Side-chain swaps in an antibody against a molybdate transport regulator

The target, from the molybdate transport system regulatory protein of Glaciimonas: MIDSKSIRLRVMRGDVIAFGPGKAALLLAIAEHGSISAAARSLEMSYRRAWMLVEEMNVSFQQPLVATATGGANGGGARITELARTILTRYERMSLKAAQAVAQDMAYIETLMIAEDKAFFAE

The starting antibody Fv: VH: QVQLQESGGDLVKPGGSLRLSCAASGFSFDLIPMNWVRQAPGKGLEWLSSISPAGEYINYADSVKGRFTISRDNAKNSLYLQMNSLRAEDTAVYYCARLQRKGLFRYWIAYWGQGTLVTVSS VL: QSALTQPPSASGSPGQSVTISCTGTSSDVGRYNYISWYQQHPGKAPKLMIYEVSKRPSGVPDRFSGSKSGNTASLTVSGLQAEDEADYFCSSSNLFAVSVFGGGTKLTVL

The two are predicted to dock like this:
């Protein structure tokens, strides 16, 4: 399925995606739901995939982006760190600036696209 | 758990001003864009304004542009609507609306306050 | 004027099904927006019934369903009950969280 509503930006570190749409979505879902498993369900993402993205983020930046609680009265949970909030704010700003900057070109390209509910070419 | 409570609706004369507030709790307010939406008596829902999580991107409906100002204070978990140069057609229930998101930019309004009534009449 | 067009009214008898349409006035509605549906009883705030065209939030009965074909989204209420009598609005939001609403459909249970 083609999603033409927005620009997808990737912050690259060499050939590795240090931060991008998937990691941003996961941080936001963890902030909303308070656990990695609930965040994964809300994104229709496997728990294994979500855990891998968390581990990638926590080793890619100067401080962890996701903090997990060890056992307590309610068991384990997860929250996003202040560094994660900073990165999310910057990433959203970058994404909205990009979307505004290319709006006319995107509008033109979109007139050339097929309807969303139609099958597209196999890629 | 998510709660939104509007306040500040009142009776005012045409040309007057009001400031609406919305107190938010039960979610990470600083990560969520917010809307103001109004409904005139017996009419449909009219989107008025949106504000991005950091407050940097703001949009207004043409009907209120230049007269209304949206703002937020993330330290107080509060959303505001400053309404100036009020007209009779601004008479409505004003709703604070919280968006839910999936990923970065898929939004829908998921939570509404109970609304606050603004009446503009002489 | 709304960018989303709904019939002003719909009706059905208890136990029947009713479908309410929501059509974009622009050729790009089907490509750019995910449709949500709201139920509003008199004097109450709107309540989310459907998001992302066809998904139900927790607590919404499965007799409420949504679909889309081309530039038209549909809300279907099956097994009509008296409490389903309300106004129904479709909506979409863009990447800047700007929302638009349909004009609303008053559903009457006969």
């Amino acid at each position: 399925m083609i999603d033409s509503k927005s620009i997808r930006l990737r912050v690259m570190r060499g050939d590795v995606i240090a931060f991008g749409p998937g990691k941003a979505a996961l941080l936001l879902a963890i902030a909303e739901h308070g656990s990695i498993s609930a965040a994964a369900r809300s994104l229709e993402m496997s728990y294994r995939r979500a855990w891998m993205l968390v581990e990638e983020m926590n080793v890619s930046f100067q401080q962890p982006l996701v903090a997990t609680a060890t056992g307590g009265a309610n068991g384990g949970g997860a929250r996003i760190t202040e560094l994660a909030r900073t990165i999310l704010t910057r990433y959203e700003r970058m994404s909205l600036k990009a979307a505004q900057a290319v709006a006319q070109d995107m509008a033109y390209i979109e007139t050339l696209m097929i309807a969303e509910d139609k099958a597209f070419f196999a890629e | 758990q998510v709660q939104l409570q509007e306040s500040g609706g009142d009776l005012v004369k045409p040309g007057g001003s009001l400031r609406l507030s919305c107190a938010a709790s039960g979610f990470s307010f600083d990560l969520i864009p917010m809307n103001w939406v109004r409904q005139a008596p017996g009419k449909g829902l009219e989107w008025l304004s949106s504000i991005s999580p950091a407050g940097e991107y703001i949009n207004y409906a043409d009907s209120v542009k230049g007269r209304f100002t949206i703002s937020r204070d993330n330290a107080k978990n509060s959303l505001y609507l400053q309404m100036n140069s009020l007209r009779a057609e601004d008479t409505a229930v004003y709703y604070c609306a919280r968006l839910q998101r999936k990923g970065l930019f898929r939004y829908w309004i998921a939570y509404w306050g109970q609304g606050t009534l603004v009446t503009v009449s002489s | 004027q709304s960018a989303l067009t709904q019939p002003p009214s719909a009706s059905g008898s208890p136990g029947q099904s009713v479908t309410i349409s929501c059509t974009g006035t622009s050729s790009d509605v089907g490509r750019y927006n995910y449709i949500s549906w709201y139920q509003q009883h008199p004097g109450k705030a709107p309540k989310l019934m459907i998001y992302e065209v066809s998904k139900r939030p927790s607590g919404v009965p499965d007799r409420f369903s949504g679909s889309k074909s081309g530039n038209t989204a549909s809300l279907t209420v099956s097994g009509l009950q008296a409490e389903d009598e309300a106004d129904y609005f479709c909506s979409s939001s863009n990447l800047f969280a700007v929302s638009v609403f349909g004009g609303g459909t008053k559903l009457t249970v006969l």

The site was largely helical. The heavy-chain loops formed salt bridges with target E32, E44, R85, E92 and R93, while VH Y57, VH F105 and VL F96 gathered around target L96. All structures and binding changes described here were computed, not measured. Numbering is sequential along each chain; antibody residues are marked VH or VL, and unmarked residues belong to the target.

The first variant combined VH D30N with VL G30S/Y34F/F96L. The predicted outcome was a loss of affinity. The neutral asparagine gave up the salt bridge to R85, and the leucine kept L96 but lost Q100, in a shifted pose. Neither swap in the first VL loop made a steady contact.

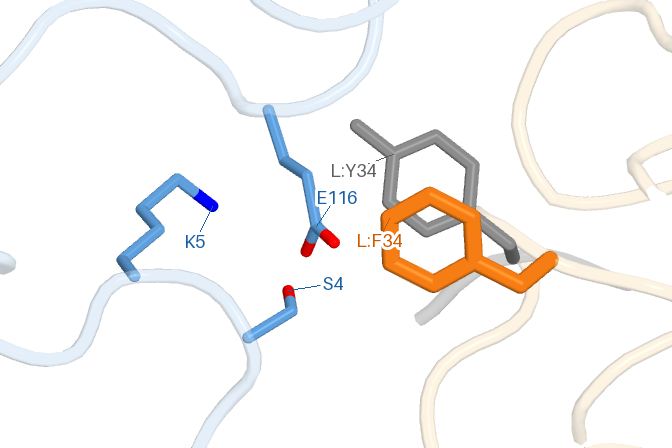
VL Y34F near target S4, K5 and E116, with the old side chain gray, the new one orange and target residues blue. Dashes in these pictures mark polar contacts in a single prediction; the text goes by what most predictions agree on, which may be fewer bonds.

For VH Y57K/F105P with VL N33V, predicted affinity declined steeply, and no reliable pose emerged. VL N33 had made no steady contact, but both VH rings had lain against L96. A charged lysine and a short proline were probably poor substitutes on that nonpolar surface.

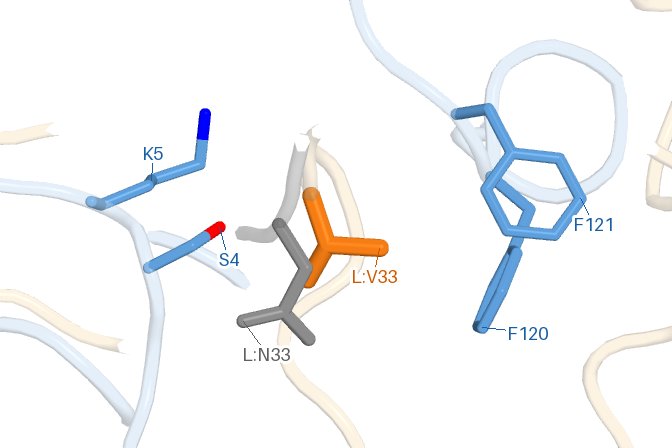
VL N33V with target S4, K5, F120 and F121.

With VL R31F/Y32H/N33D, predicted binding was level with the best design so far, still the starting one. The tyrosine's hydrogen bond to E110 disappeared, and the aspartate sat near the like-charged E116. New packing of the histidine on M1 and VH L104 on A24 may have compensated.

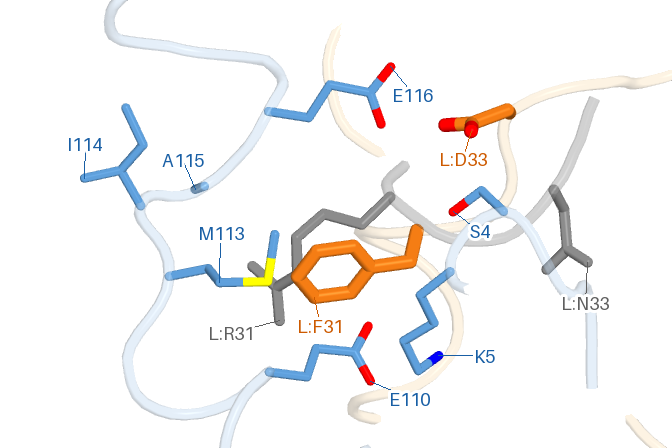
VL R31F/N33D with target K5, E110, M113 and E116.

Next came VH D30I/E56S with VL L95I. The prediction was a large loss of affinity, with no dependable pose. VL L95 had only grazed the target, so the likelier cause was removing both acids that paired with R85 and R93.

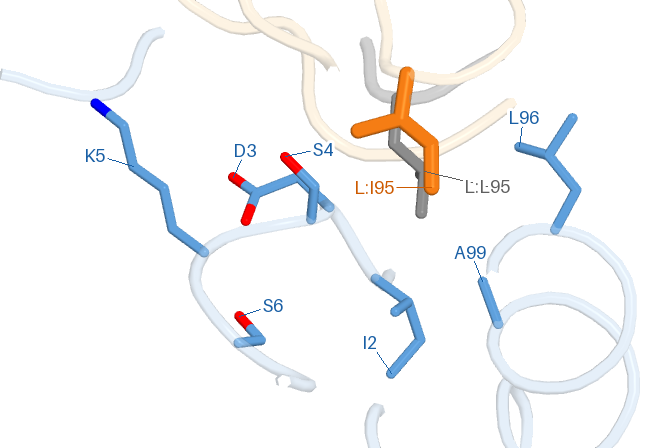
VL L95I with target S6, L96 and A99.

For VH L31F/G103F with VL G30R, modelled affinity declined. The pose moved, with VH F31 lying against I80, R85 and L88 instead of L28. VH F103 reached A25, and VL R30 made a backbone hydrogen bond with S4. These added contacts did not explain the decline.

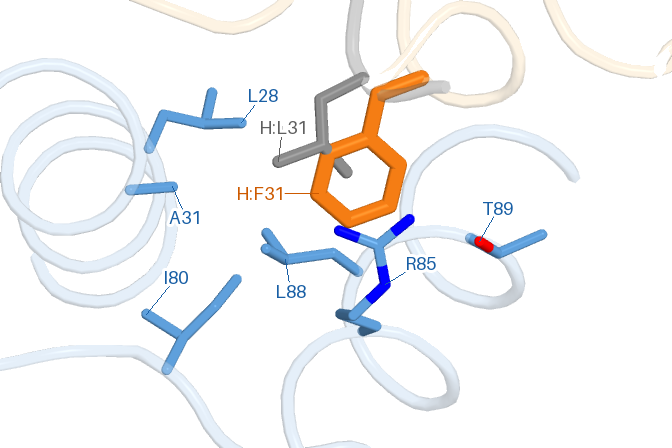
VH L31F with target L28, I80, R85 and L88.

VH P53E/Y57L/K102L sent predicted binding far below the best design so far. The complex could not be placed with confidence, but three liabilities were plausible: an acid introduced where proline had touched E92, a ring removed from L96 and Q100, and a lysine taken from its partner E44.

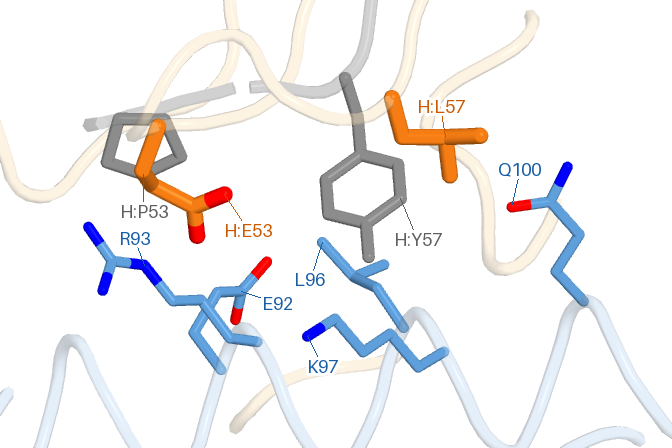
VH P53E/Y57L with target E92, R93, L96 and Q100.

VH L31M/R101E/L104Q was then combined with VL G30K. A large loss of affinity was predicted, and the pose was unresolved. Reversing the charge of VH R101 probably turned its attraction to E92 into repulsion, while a polar glutamine replaced the leucine that had rested on Y91.

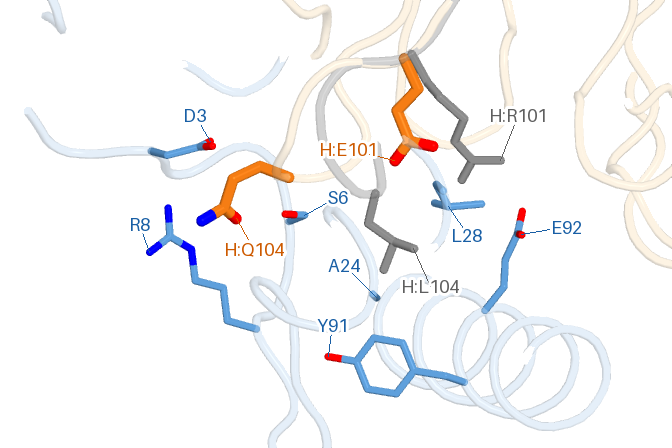
VH R101E/L104Q laid onto the earlier design's pose, with target L28, Y91 and E92.

For VH L31Q/G103K with VL Y32F/F96W, computed affinity fell sharply, again without a trustworthy pose. Two polar side chains were introduced near the nonpolar L28, and a bulkier ring at L96 and Q100. Poor burial or crowding could have been responsible.

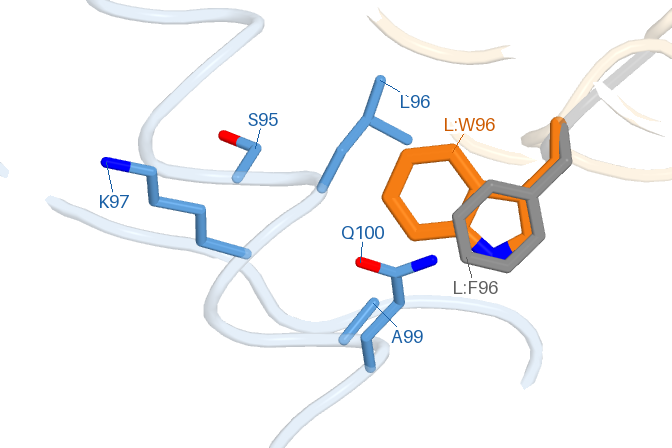
VL F96W laid onto the earlier design's pose, with target L96, A99 and Q100.

With VH D30G/Q100R and VL Y32F, predicted binding was down against the best design so far. The new arginine formed a salt bridge with E32, but the bridge to R85 vanished, the VL ring lost its hydroxyl and its hold on E110, and VH L31 left L28. One new ion pair apparently could not cover those losses.

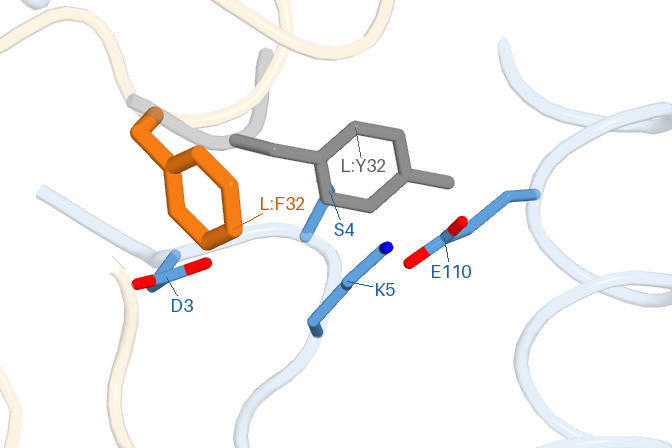
VL Y32F with target D3, K5 and E110.

The next variant paired VH L99A with VL Y34S. The predicted outcome was essentially unchanged affinity. Neither original residue had touched the target steadily, and the serine only brushed M1, so trimming them seemed to cost little.

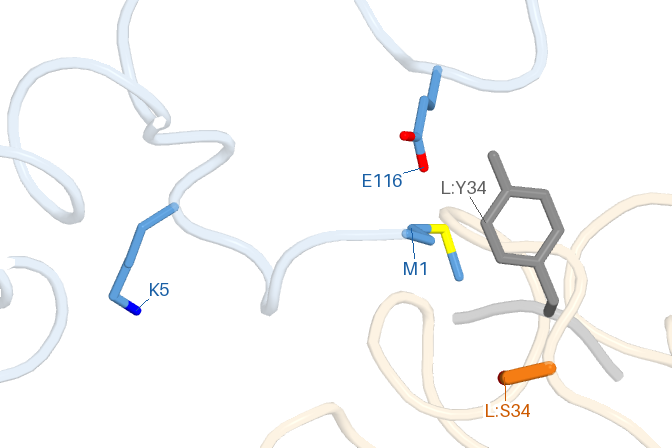
VL Y34S with target M1, K5 and E116.

For VH S28N with VL F96T, predicted affinity held roughly steady. The asparagine hydrogen-bonded to R85 and the backbone of A31, whereas the small threonine kept only a glancing contact with L96. The shifted pose brought VL L4 and VL Y32 onto F120 but lost heavy-chain packing on L28, R93 and Q100, suggesting an even trade.

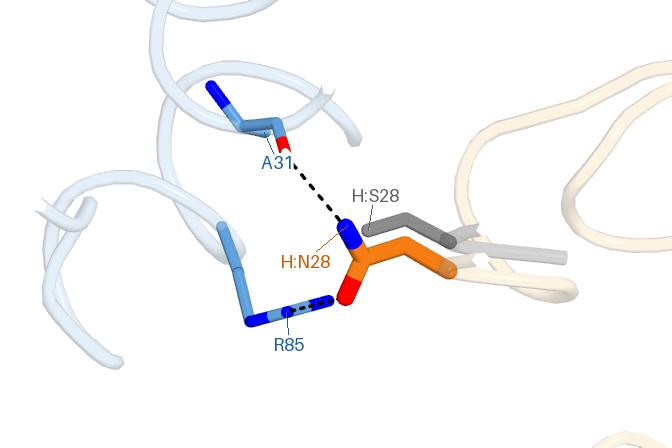
VH S28N with target A31 and R85.

VH E56G/Y57L put predicted binding far below the best design so far, leaving no credible pose. These two swaps removed both the salt bridge to R93 and the ring over L96 and Q100. This pointed to that stretch of the second VH loop as an anchor, without separating the two residues' contributions.

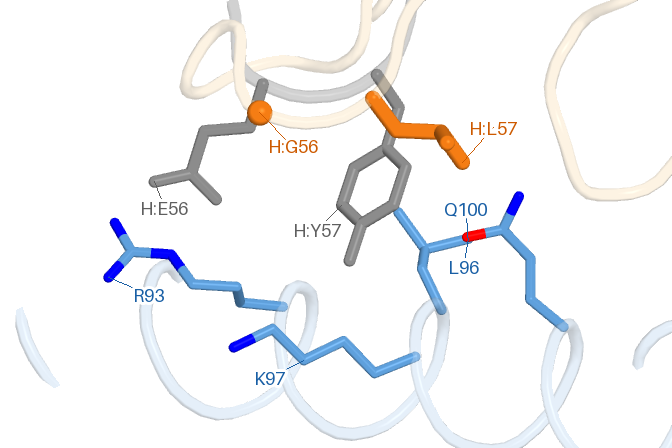
VH E56G/Y57L with target R93, L96 and Q100.

Next came VH P53L/Y57F with VL V29A/L95Y. The predicted outcome was a gain of affinity, and all four swaps were carried forward. In a shifted pose, VH L53 kept packing on E92 and added a backbone hydrogen bond to it. VH F57 extended the ring's contacts to R93 and K97. VL Y95 settled against D3, L96 and A99, where leucine had made little contact, while VL A29 only skimmed the target. Fuller coverage of this helix plausibly outweighed the loss of the VH R101 bridge to E92.

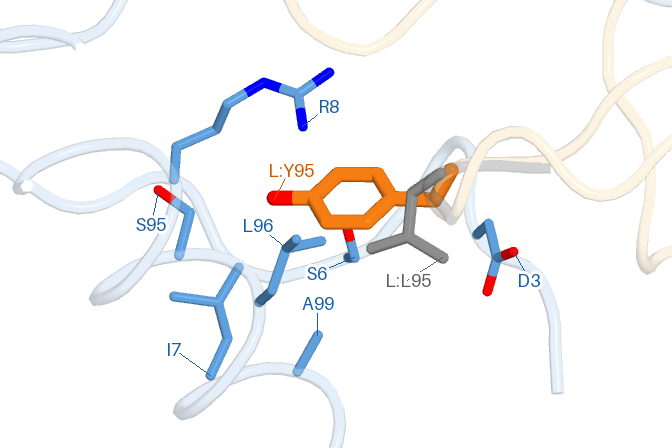
VL L95Y with target D3, S6, L96 and A99.

For VH S28D with VL N94L/F96R, added to this new design, predicted affinity declined. The aspartate turned a hydrogen bond with R85 into a salt bridge, and the leucine found no steady partner. The arginine, however, abandoned L96 and Q100, and two heavy-chain packing contacts lapsed. A charge probably suited that nonpolar patch poorly.

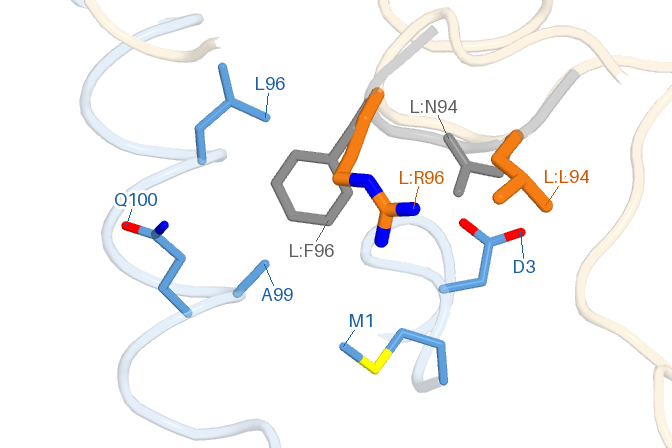
VL N94L/F96R with target M1, L96 and Q100.

VH E56D with VL F96Y raised predicted binding above the best design so far, and both swaps were kept. The shorter acid preserved the packing and salt bridge with R93. The tyrosine stayed on L96 and exchanged Q100 for A99. Elsewhere VL N33 gained A122, while VH F57 and VH K102 lost some packing, so the contacts offered no clear reason for the gain.

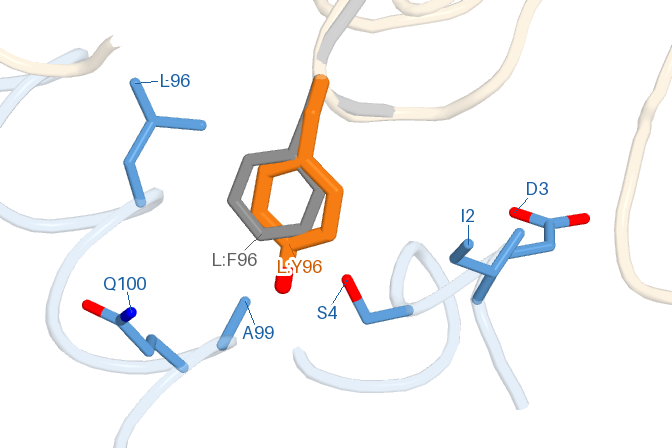
VL F96Y with target L96, A99 and Q100.

VH I32S/S52F/Y107P followed. The predicted outcome was a gain of affinity, and all three were retained. Where serine had scarcely reached E92 and L96, phenylalanine packed against both; the other two new residues made no steady contact. VH L53 gained T89 and VH R101 recovered its bridge to E92, although VH L31 and VH R101 left L28. The added ring was the most direct explanation, but it was never tested alone.

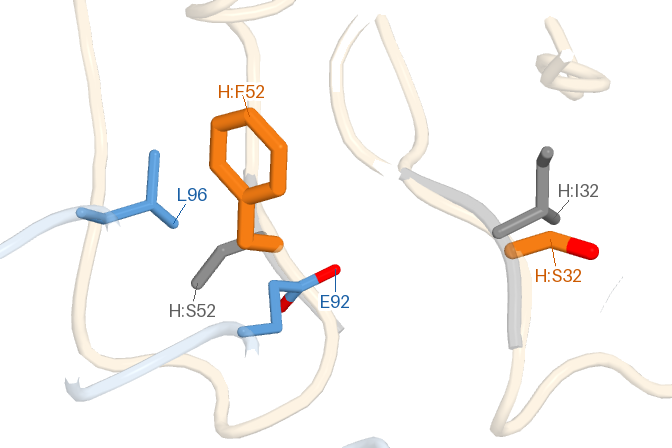
VH I32S/S52F with target E92 and L96.

This design, carrying VH I32S/S52F/P53L/E56D/Y57F/Y107P and VL V29A/L95Y/F96Y, was the best overall, with a confidently modelled interface and predicted binding far stronger than at the start.

Its sequence: VH: QVQLQESGGDLVKPGGSLRLSCAASGFSFDLSPMNWVRQAPGKGLEWLSSIFLAGDFINYADSVKGRFTISRDNAKNSLYLQMNSLRAEDTAVYYCARLQRKGLFRPWIAYWGQGTLVTVSS VL: QSALTQPPSASGSPGQSVTISCTGTSSDAGRYNYISWYQQHPGKAPKLMIYEVSKRPSGVPDRFSGSKSGNTASLTVSGLQAEDEADYFCSSSNYYAVSVFGGGTKLTVL

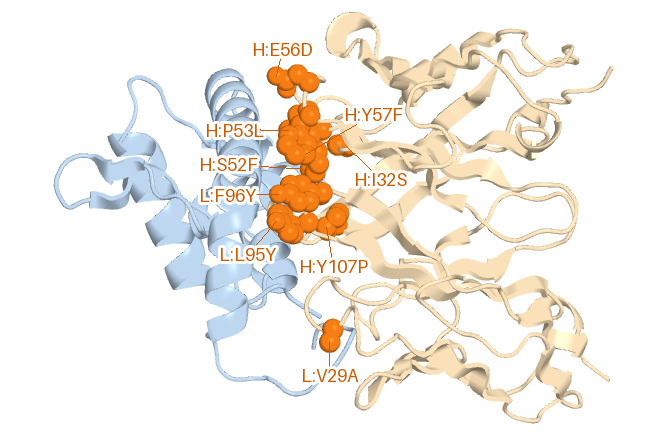
The whole final complex, with the target pale blue, the antibody pale orange and the changed side chains as orange spheres.

The predictions favored, above all, aromatic cover on the target helix from E92 to Q100. Rings at VH 52, 57 and 105 and VL 96 surrounded L96, with VL Y95 on A99 and leucines at VH 53 and 104 packing nearby. VH 57 appeared to need its ring, since every variant with leucine or lysine there fared far worse. VL 96 was less strict: tyrosine featured in a gain and threonine in a neutral variant, but leucine, tryptophan and arginine all accompanied losses.

Around this core, the predictions favored complementary charges: acids at VH 30 and 56 for R85 and R93, and bases at VH 98, 101 and 102 and VL 55 for E32, E92 and E44. The light chain's contacts with the target's two ends, including F120 and F121, varied between designs and were a less certain guide. Because swaps always came in groups, these preferences remained inferences. The changes to avoid were removing those acids, placing an acid beside E92, and trading the rings on L96 for charged side chains.